A binder for this site on the YdhG-like domain-containing protein from Paraglaciecola faced a mixed chemical problem. Aromatic and sulfur-containing side chains lay among basic residues and polar loops, so covering the nonpolar surface risked taking water away from groups that need hydrogen bonds.

Target sequence: MEYILNTQEDKRERLLKVMTCIEQCAPLASLSMDYNMPTFRTEQGWISVANQKHYLSVYTCQAEHIAAYKMLYPKQKTGKGCINFSDKDAIDFAALTDVINNALSE

Starting minibinder, 73 residues: GFASSSNFPKFLRHNFKKYLRKAKKETGLSQDEIEKEFAKLFLKEYGSEINMTDKELTFLIANVADAPPDDDD

All structures and binding effects described here were computed, and none is an experimental observation. Each step mutated the incumbent, meaning the best binder design up to that point.

## Step 1: Positions 6 and 59

S6→Q with F59→Q was disfavored by the calculation. Loop residue S6 had no lasting partner, whereas F59, in binder helix 3, lay against target C61, Q62, A63, K80 and G81. The mutant could not be placed reliably. Exchanging a broad nonpolar ring for an amide was a plausible cost, although the mutations were not separated.

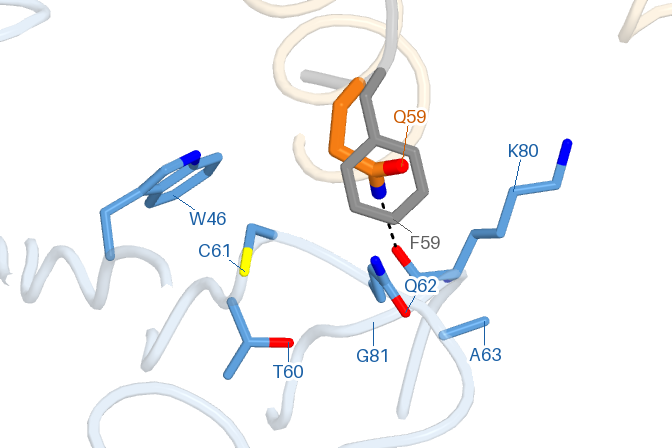
F59→Q near target W46, C61, Q62 and K80, with the old side chain gray, the new one orange and target residues blue. Throughout, dashed lines are the polar contacts of just the one model drawn; the text follows the consensus of the predictions, so the two can differ.

## Step 2: Position 59

F59→M was predicted to be neutral and was not kept. Methionine preserved the contacts with target C61, Q62, A63 and K80, though not G81, suggesting that a flexible nonpolar chain could stand in for the ring.

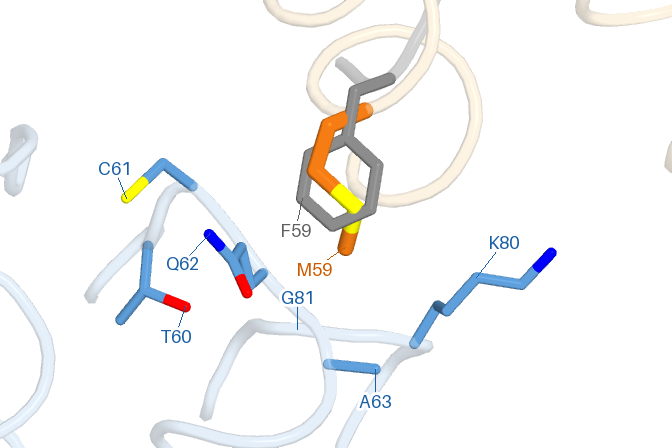
F59→M beside target C61, Q62, A63 and K80.

## Step 3: Position 3

A3→H was expected to leave affinity unchanged, and the incumbent stayed. This loop alanine had only grazed target N36. Histidine found no persistent partner, and a new contact between binder F8 and target N36 brought no evident advantage.

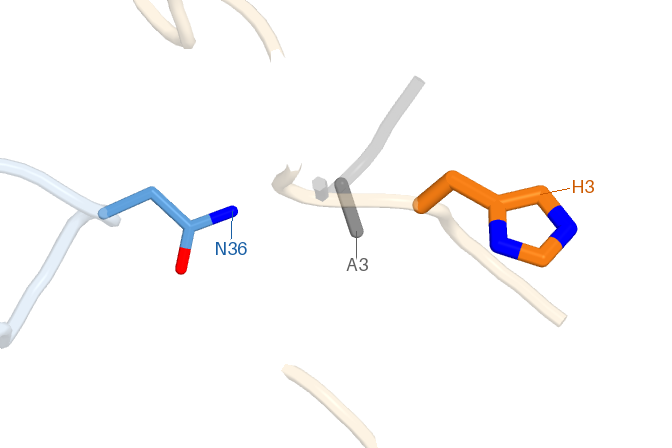
A3→H near target N36.

## Step 4: Positions 9 and 59

Combining P9→V with F59→M was expected to reduce affinity. P9, in binder helix 1, had rested on target M37 and Y59, and the mutant gave no dependable binding geometry. Since F59→M alone had been tolerated, suspicion fell on the loss of proline, whose ring both offers a compact surface and restrains the backbone.

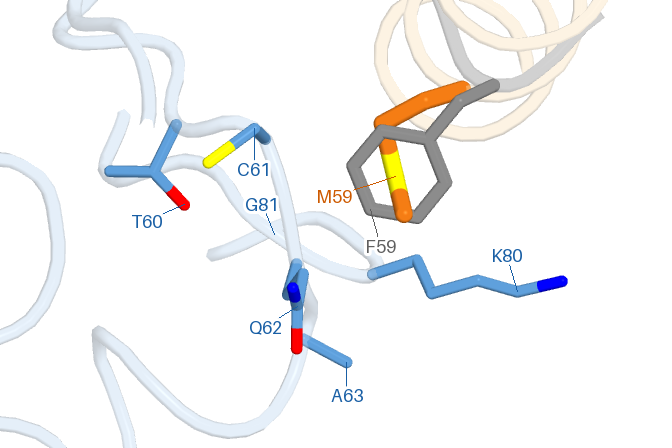
F59→M with target T60 to A63, K80 and G81.

## Step 5: Positions 10 and 59

For K10→I with F59→Q, the predicted effect was negative. K10, in binder helix 1, had only brushed target Q52, and the new complex was too uncertain to interpret. The recurrence of glutamine in a disfavored pair suggested, without proving, that position 59 needed a nonpolar side chain.

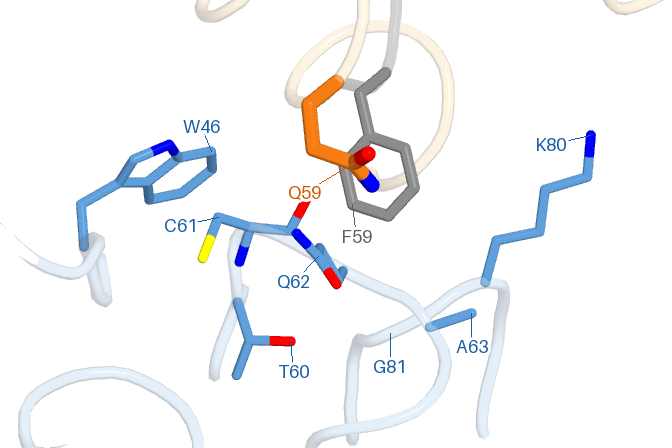
F59→Q among target W46, T60 to A63, K80 and G81.

## Step 6: Positions 60 and 68

The variant carrying L60→V and P68→K was expected to be a weaker binder. L60 in helix 3 had covered target M37 and Y59, while loop residue P68 had met target Y55, K77 and N84. No trustworthy arrangement emerged. Valine's shorter reach or repulsion between the new lysine and target K77 could have contributed.

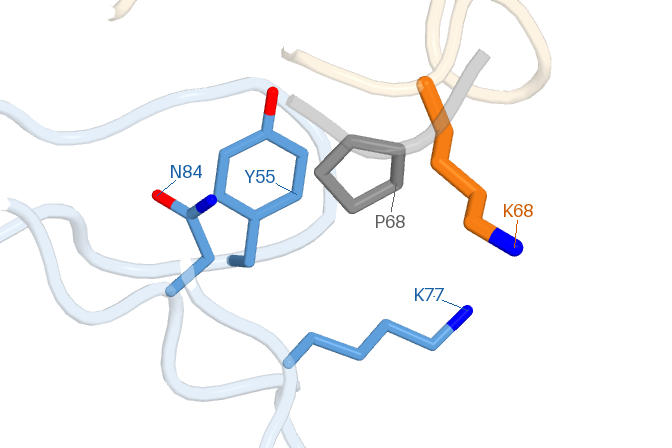
P68→K beside target Y55, K77 and N84.

## Step 7: Position 3

A3→P made no appreciable difference to predicted binding and was set aside. Proline skimmed target N36 just as alanine had, consistent with a peripheral position.

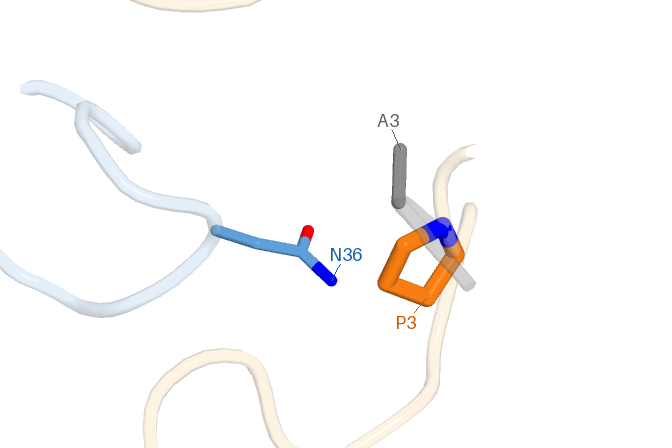
A3→P near target N36.

## Step 8: Position 63

N63→T was predicted to be deleterious. From helix 3, the asparagine had touched target Y59, G81 and C82 and hydrogen-bonded to the backbone of target K80 and G81. The mutant's placement was uncertain, but a shorter, branched threonine probably could not reproduce the reach of an amide that both donates and accepts hydrogen bonds.

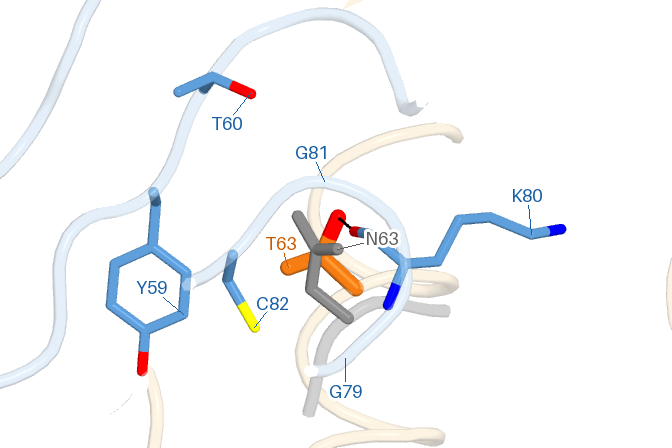
N63→T with target Y59, T60 and G79 to C82.

## Step 9: Positions 62 and 68

A62→E together with P68→S was expected to lower affinity. A62 in helix 3 had sat against target K80, and P68 against target Y55, K77 and N84. Glutamate might have paired with a lysine, but no reliable complex supported this. Crowding at position 62 and a loosened loop at 68 were both possible causes.

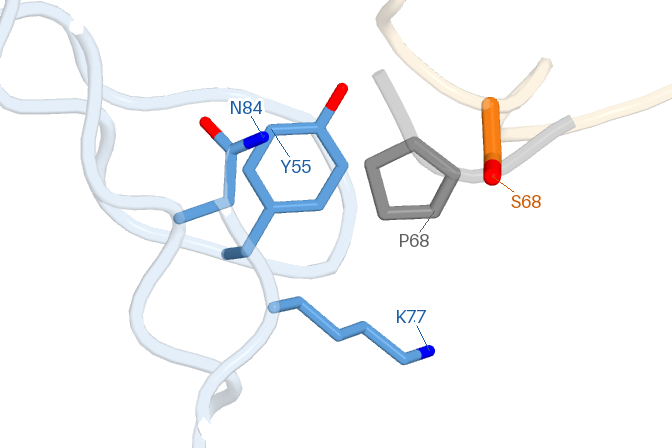
P68→S beside target Y55, K77 and N84.

## Step 10: Position 32

D32→L was neutral in the calculation, so aspartate remained. Neither side chain at this helix 2 position engaged the target consistently, which probably explained the indifference.

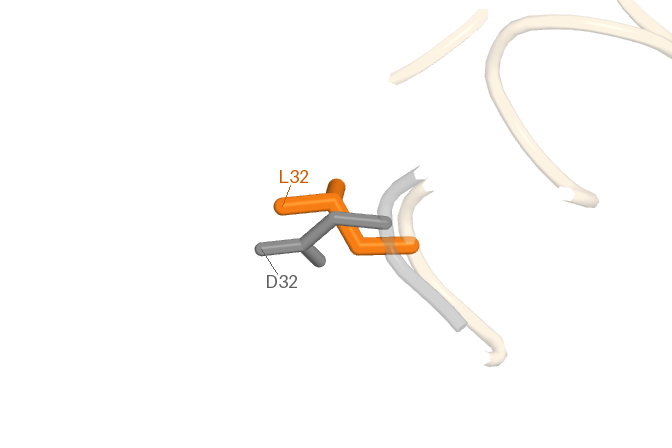
D32→L, with no target residue near enough to be drawn.

## Step 11: Position 7

The predicted effect of N7→T was negative. The loop asparagine had hydrogen-bonded to target Q52, and the threonine variant had no well-defined bound position. Polarity alone was apparently insufficient, perhaps because the hydroxyl could not reach the same partner.

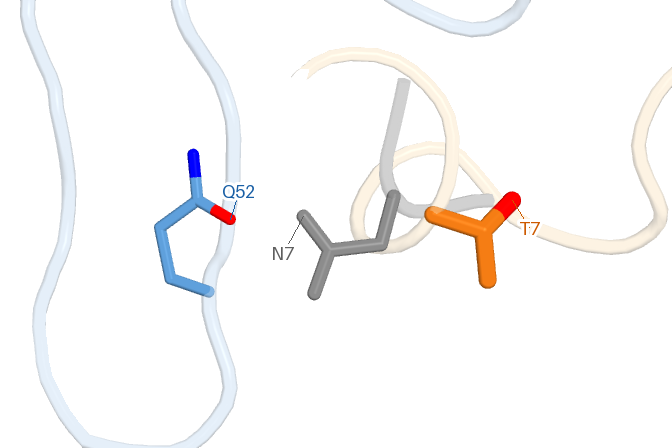
N7→T next to target Q52.

## Step 12: Position 60

L60→H was expected to enhance affinity greatly, and this variant became the incumbent. Leucine had contacted target M37 and Y59; histidine kept M37 and met target W46 instead. Binder F8 also gained contact with target M37, while binder N63 gave up its hydrogen bond to the target backbone at K80 and bonded to that of T60 and C82.

A flat, polar imidazole may have suited the neighboring tryptophan better than a branched aliphatic group did. The changes at F8 and N63 suggested that some of the benefit came from reseating the wider interface.

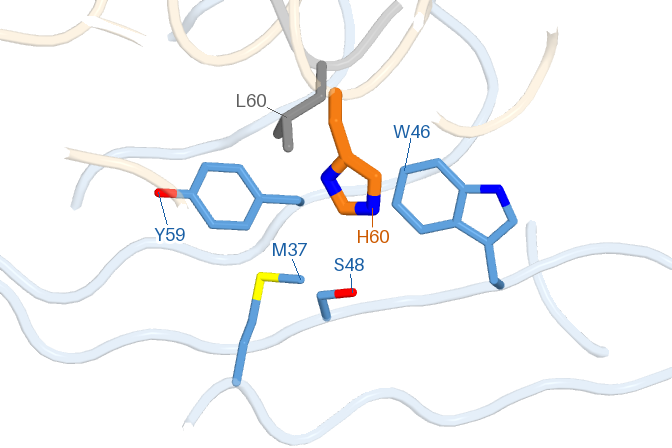
L60→H among target M37, W46, S48 and Y59.

## Step 13: Positions 51 and 70

N51→K with D70→T was strongly disfavored by the calculation. Both lay in binder loops: the backbone of N51 had hydrogen-bonded to target Y35, and D70 had touched target Q52 and K53, bonding to the K53 backbone. The mutant could not be positioned with confidence. Both mutations made the binder more positive, possibly a liability at a lysine-rich site.

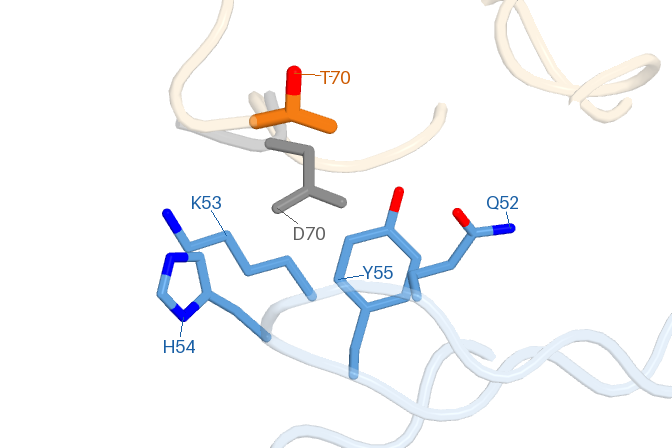
D70→T alongside target Q52, K53, H54 and Y55.

## Step 14: Positions 59 and 62

F59→Y plus A62→G was expected to give a much weaker binder. Tyrosine retained the ring's contacts and added hydrogen bonds to the target backbone at T60, Q62 and G81, but glycine scarcely reached target K80, where alanine had rested.

Despite further new hydrogen bonds elsewhere, binder F8 lost target M37, binder N51 lost its bond to target Y35, and binder E56 lost its salt bridge to target R41. Local gains apparently did not repay the wider disruption, and glycine may also have destabilized helix 3.

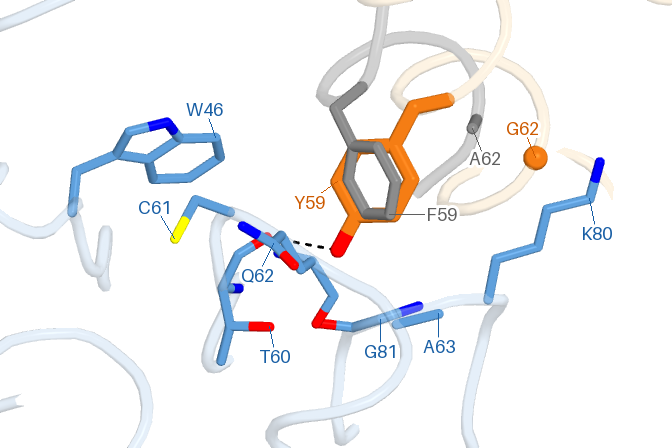
F59→Y and A62→G near target T60, Q62, K80 and G81.

## Step 15: Position 64

V64→E was predicted to be highly deleterious. Like valine, this helix 3 glutamate lay against target Y59, and it added a hydrogen bond there. Other hydrogen bonds also appeared, but binder N7, F8 and E56 lost their respective interactions with target Q52, M37 and R41. Partly burying a carboxylate probably cost more than the new bonds returned.

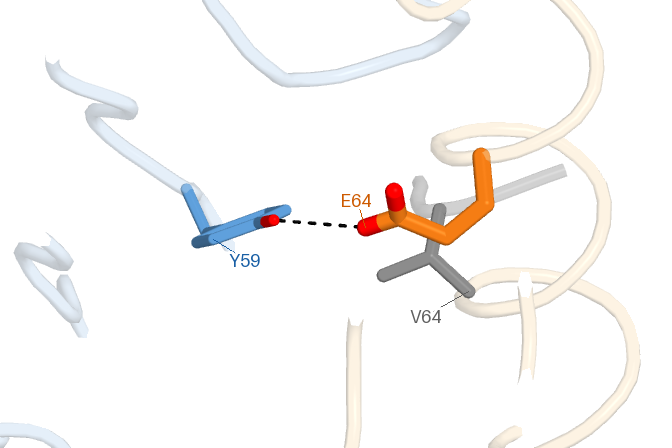
V64→E against target Y59.

## Step 16: Positions 3 and 59

A3→P with F59→M was favored by the calculation, and both mutations joined H60 in the incumbent. Position 3 had no stable target contact before or after. Methionine kept target C61, Q62 and K80 and exchanged T60 for W46, the tryptophan that binder H60 also touched.

Each mutation had been neutral alone when position 60 was leucine. Methionine may have adapted better to the histidine-containing interface, but a contribution from the stiffer proline loop could not be excluded.

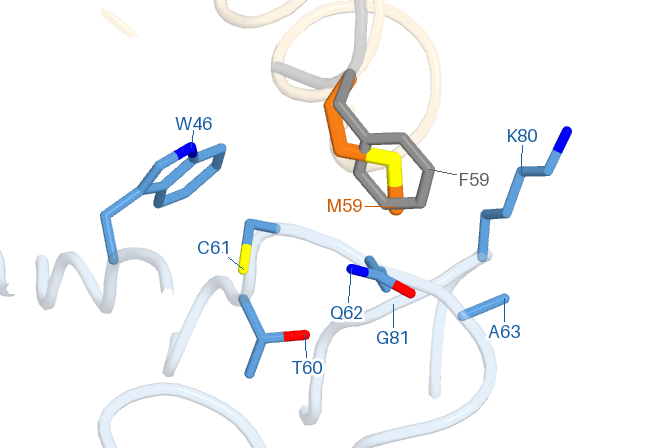
F59→M among target W46, C61, Q62 and K80.

## Step 17: Position 9

P9→L was expected to reduce affinity sharply. Leucine still met target M37 and Y59, yet binder N7 lost its hydrogen bond to target Q52 and binder F8 lost target M37. New contacts from binder S5 to target Y35 and binder E35 to target K80 did not compensate. Together with the valine result, this suggested that proline held its neighbors in position.

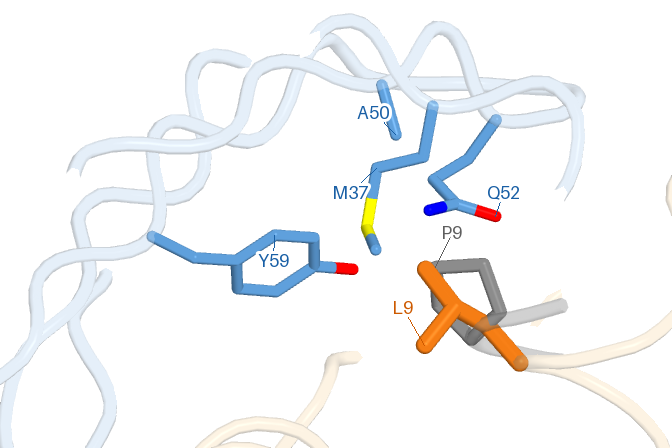
P9→L near target M37, A50, Q52 and Y59.

## Step 18: Positions 7 and 60

For N7→D with H60→L, the predicted effect was strongly negative. Aspartate lost the asparagine's hydrogen bonds to target Q52 and the backbone of target N51. Leucine kept target M37 but returned from W46 to Y59, while binder F8, E56 and D70 lost interactions with target M37, W46 and H54, respectively. Earlier steps had implicated both positions, so neither mutation could take sole blame.

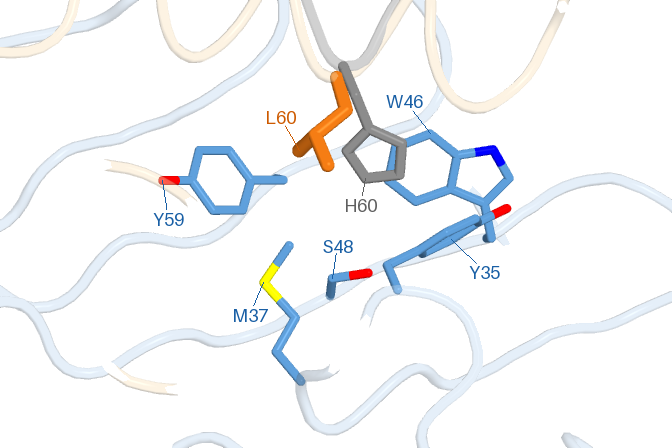
H60→L among target Y35, M37, W46, S48 and Y59.

## The resulting design

The best design came from step 16 and carried A3→P, F59→M and L60→H. It was predicted to bind far better than the starting design, with a confidently modelled interface.

Final sequence: GFPSSSNFPKFLRHNFKKYLRKAKKETGLSQDEIEKEFAKLFLKEYGSEINMTDKELTMHIANVADAPPDDDD

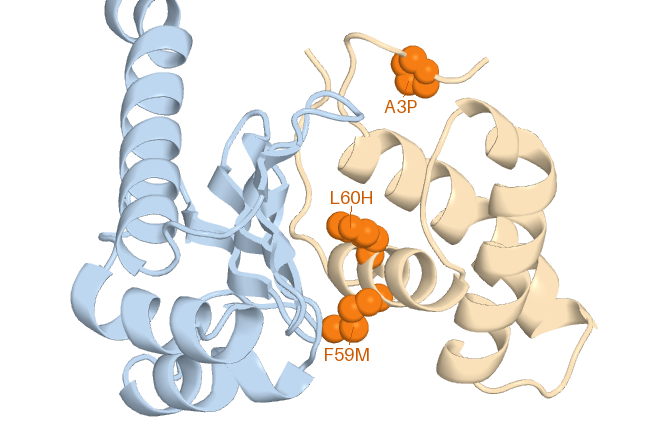
The final complex, with the target pale blue, the binder pale orange and the mutated side chains P3, M59 and H60 as orange spheres.

The predictions favored an interface centered on binder helix 3. Histidine at 60, against target M37 and W46, gave the clearest gain. Around it, the preferred design had a nonpolar methionine at 59, an asparagine at 63 to bond with the target backbone, and small nonpolar residues at 62 and 64 against target K80 and Y59. Near the binder's N-terminus, it had a neutral amide at 7 for target Q52, an aromatic ring at 8 over target Y35 and M37, and proline at 9. Acidic residues at binder 56 and 70 and proline at 68 also engaged the target, although none was tested alone.

The calculations disfavored replacing the amides at 7 and 63 with threonine, substituting the proline at 9, or putting a negative charge at 64. Paired mutations also cast doubt on glutamine or tyrosine at 59. Added hydrogen bonds brought no predicted benefit when established contacts across the site were lost in exchange.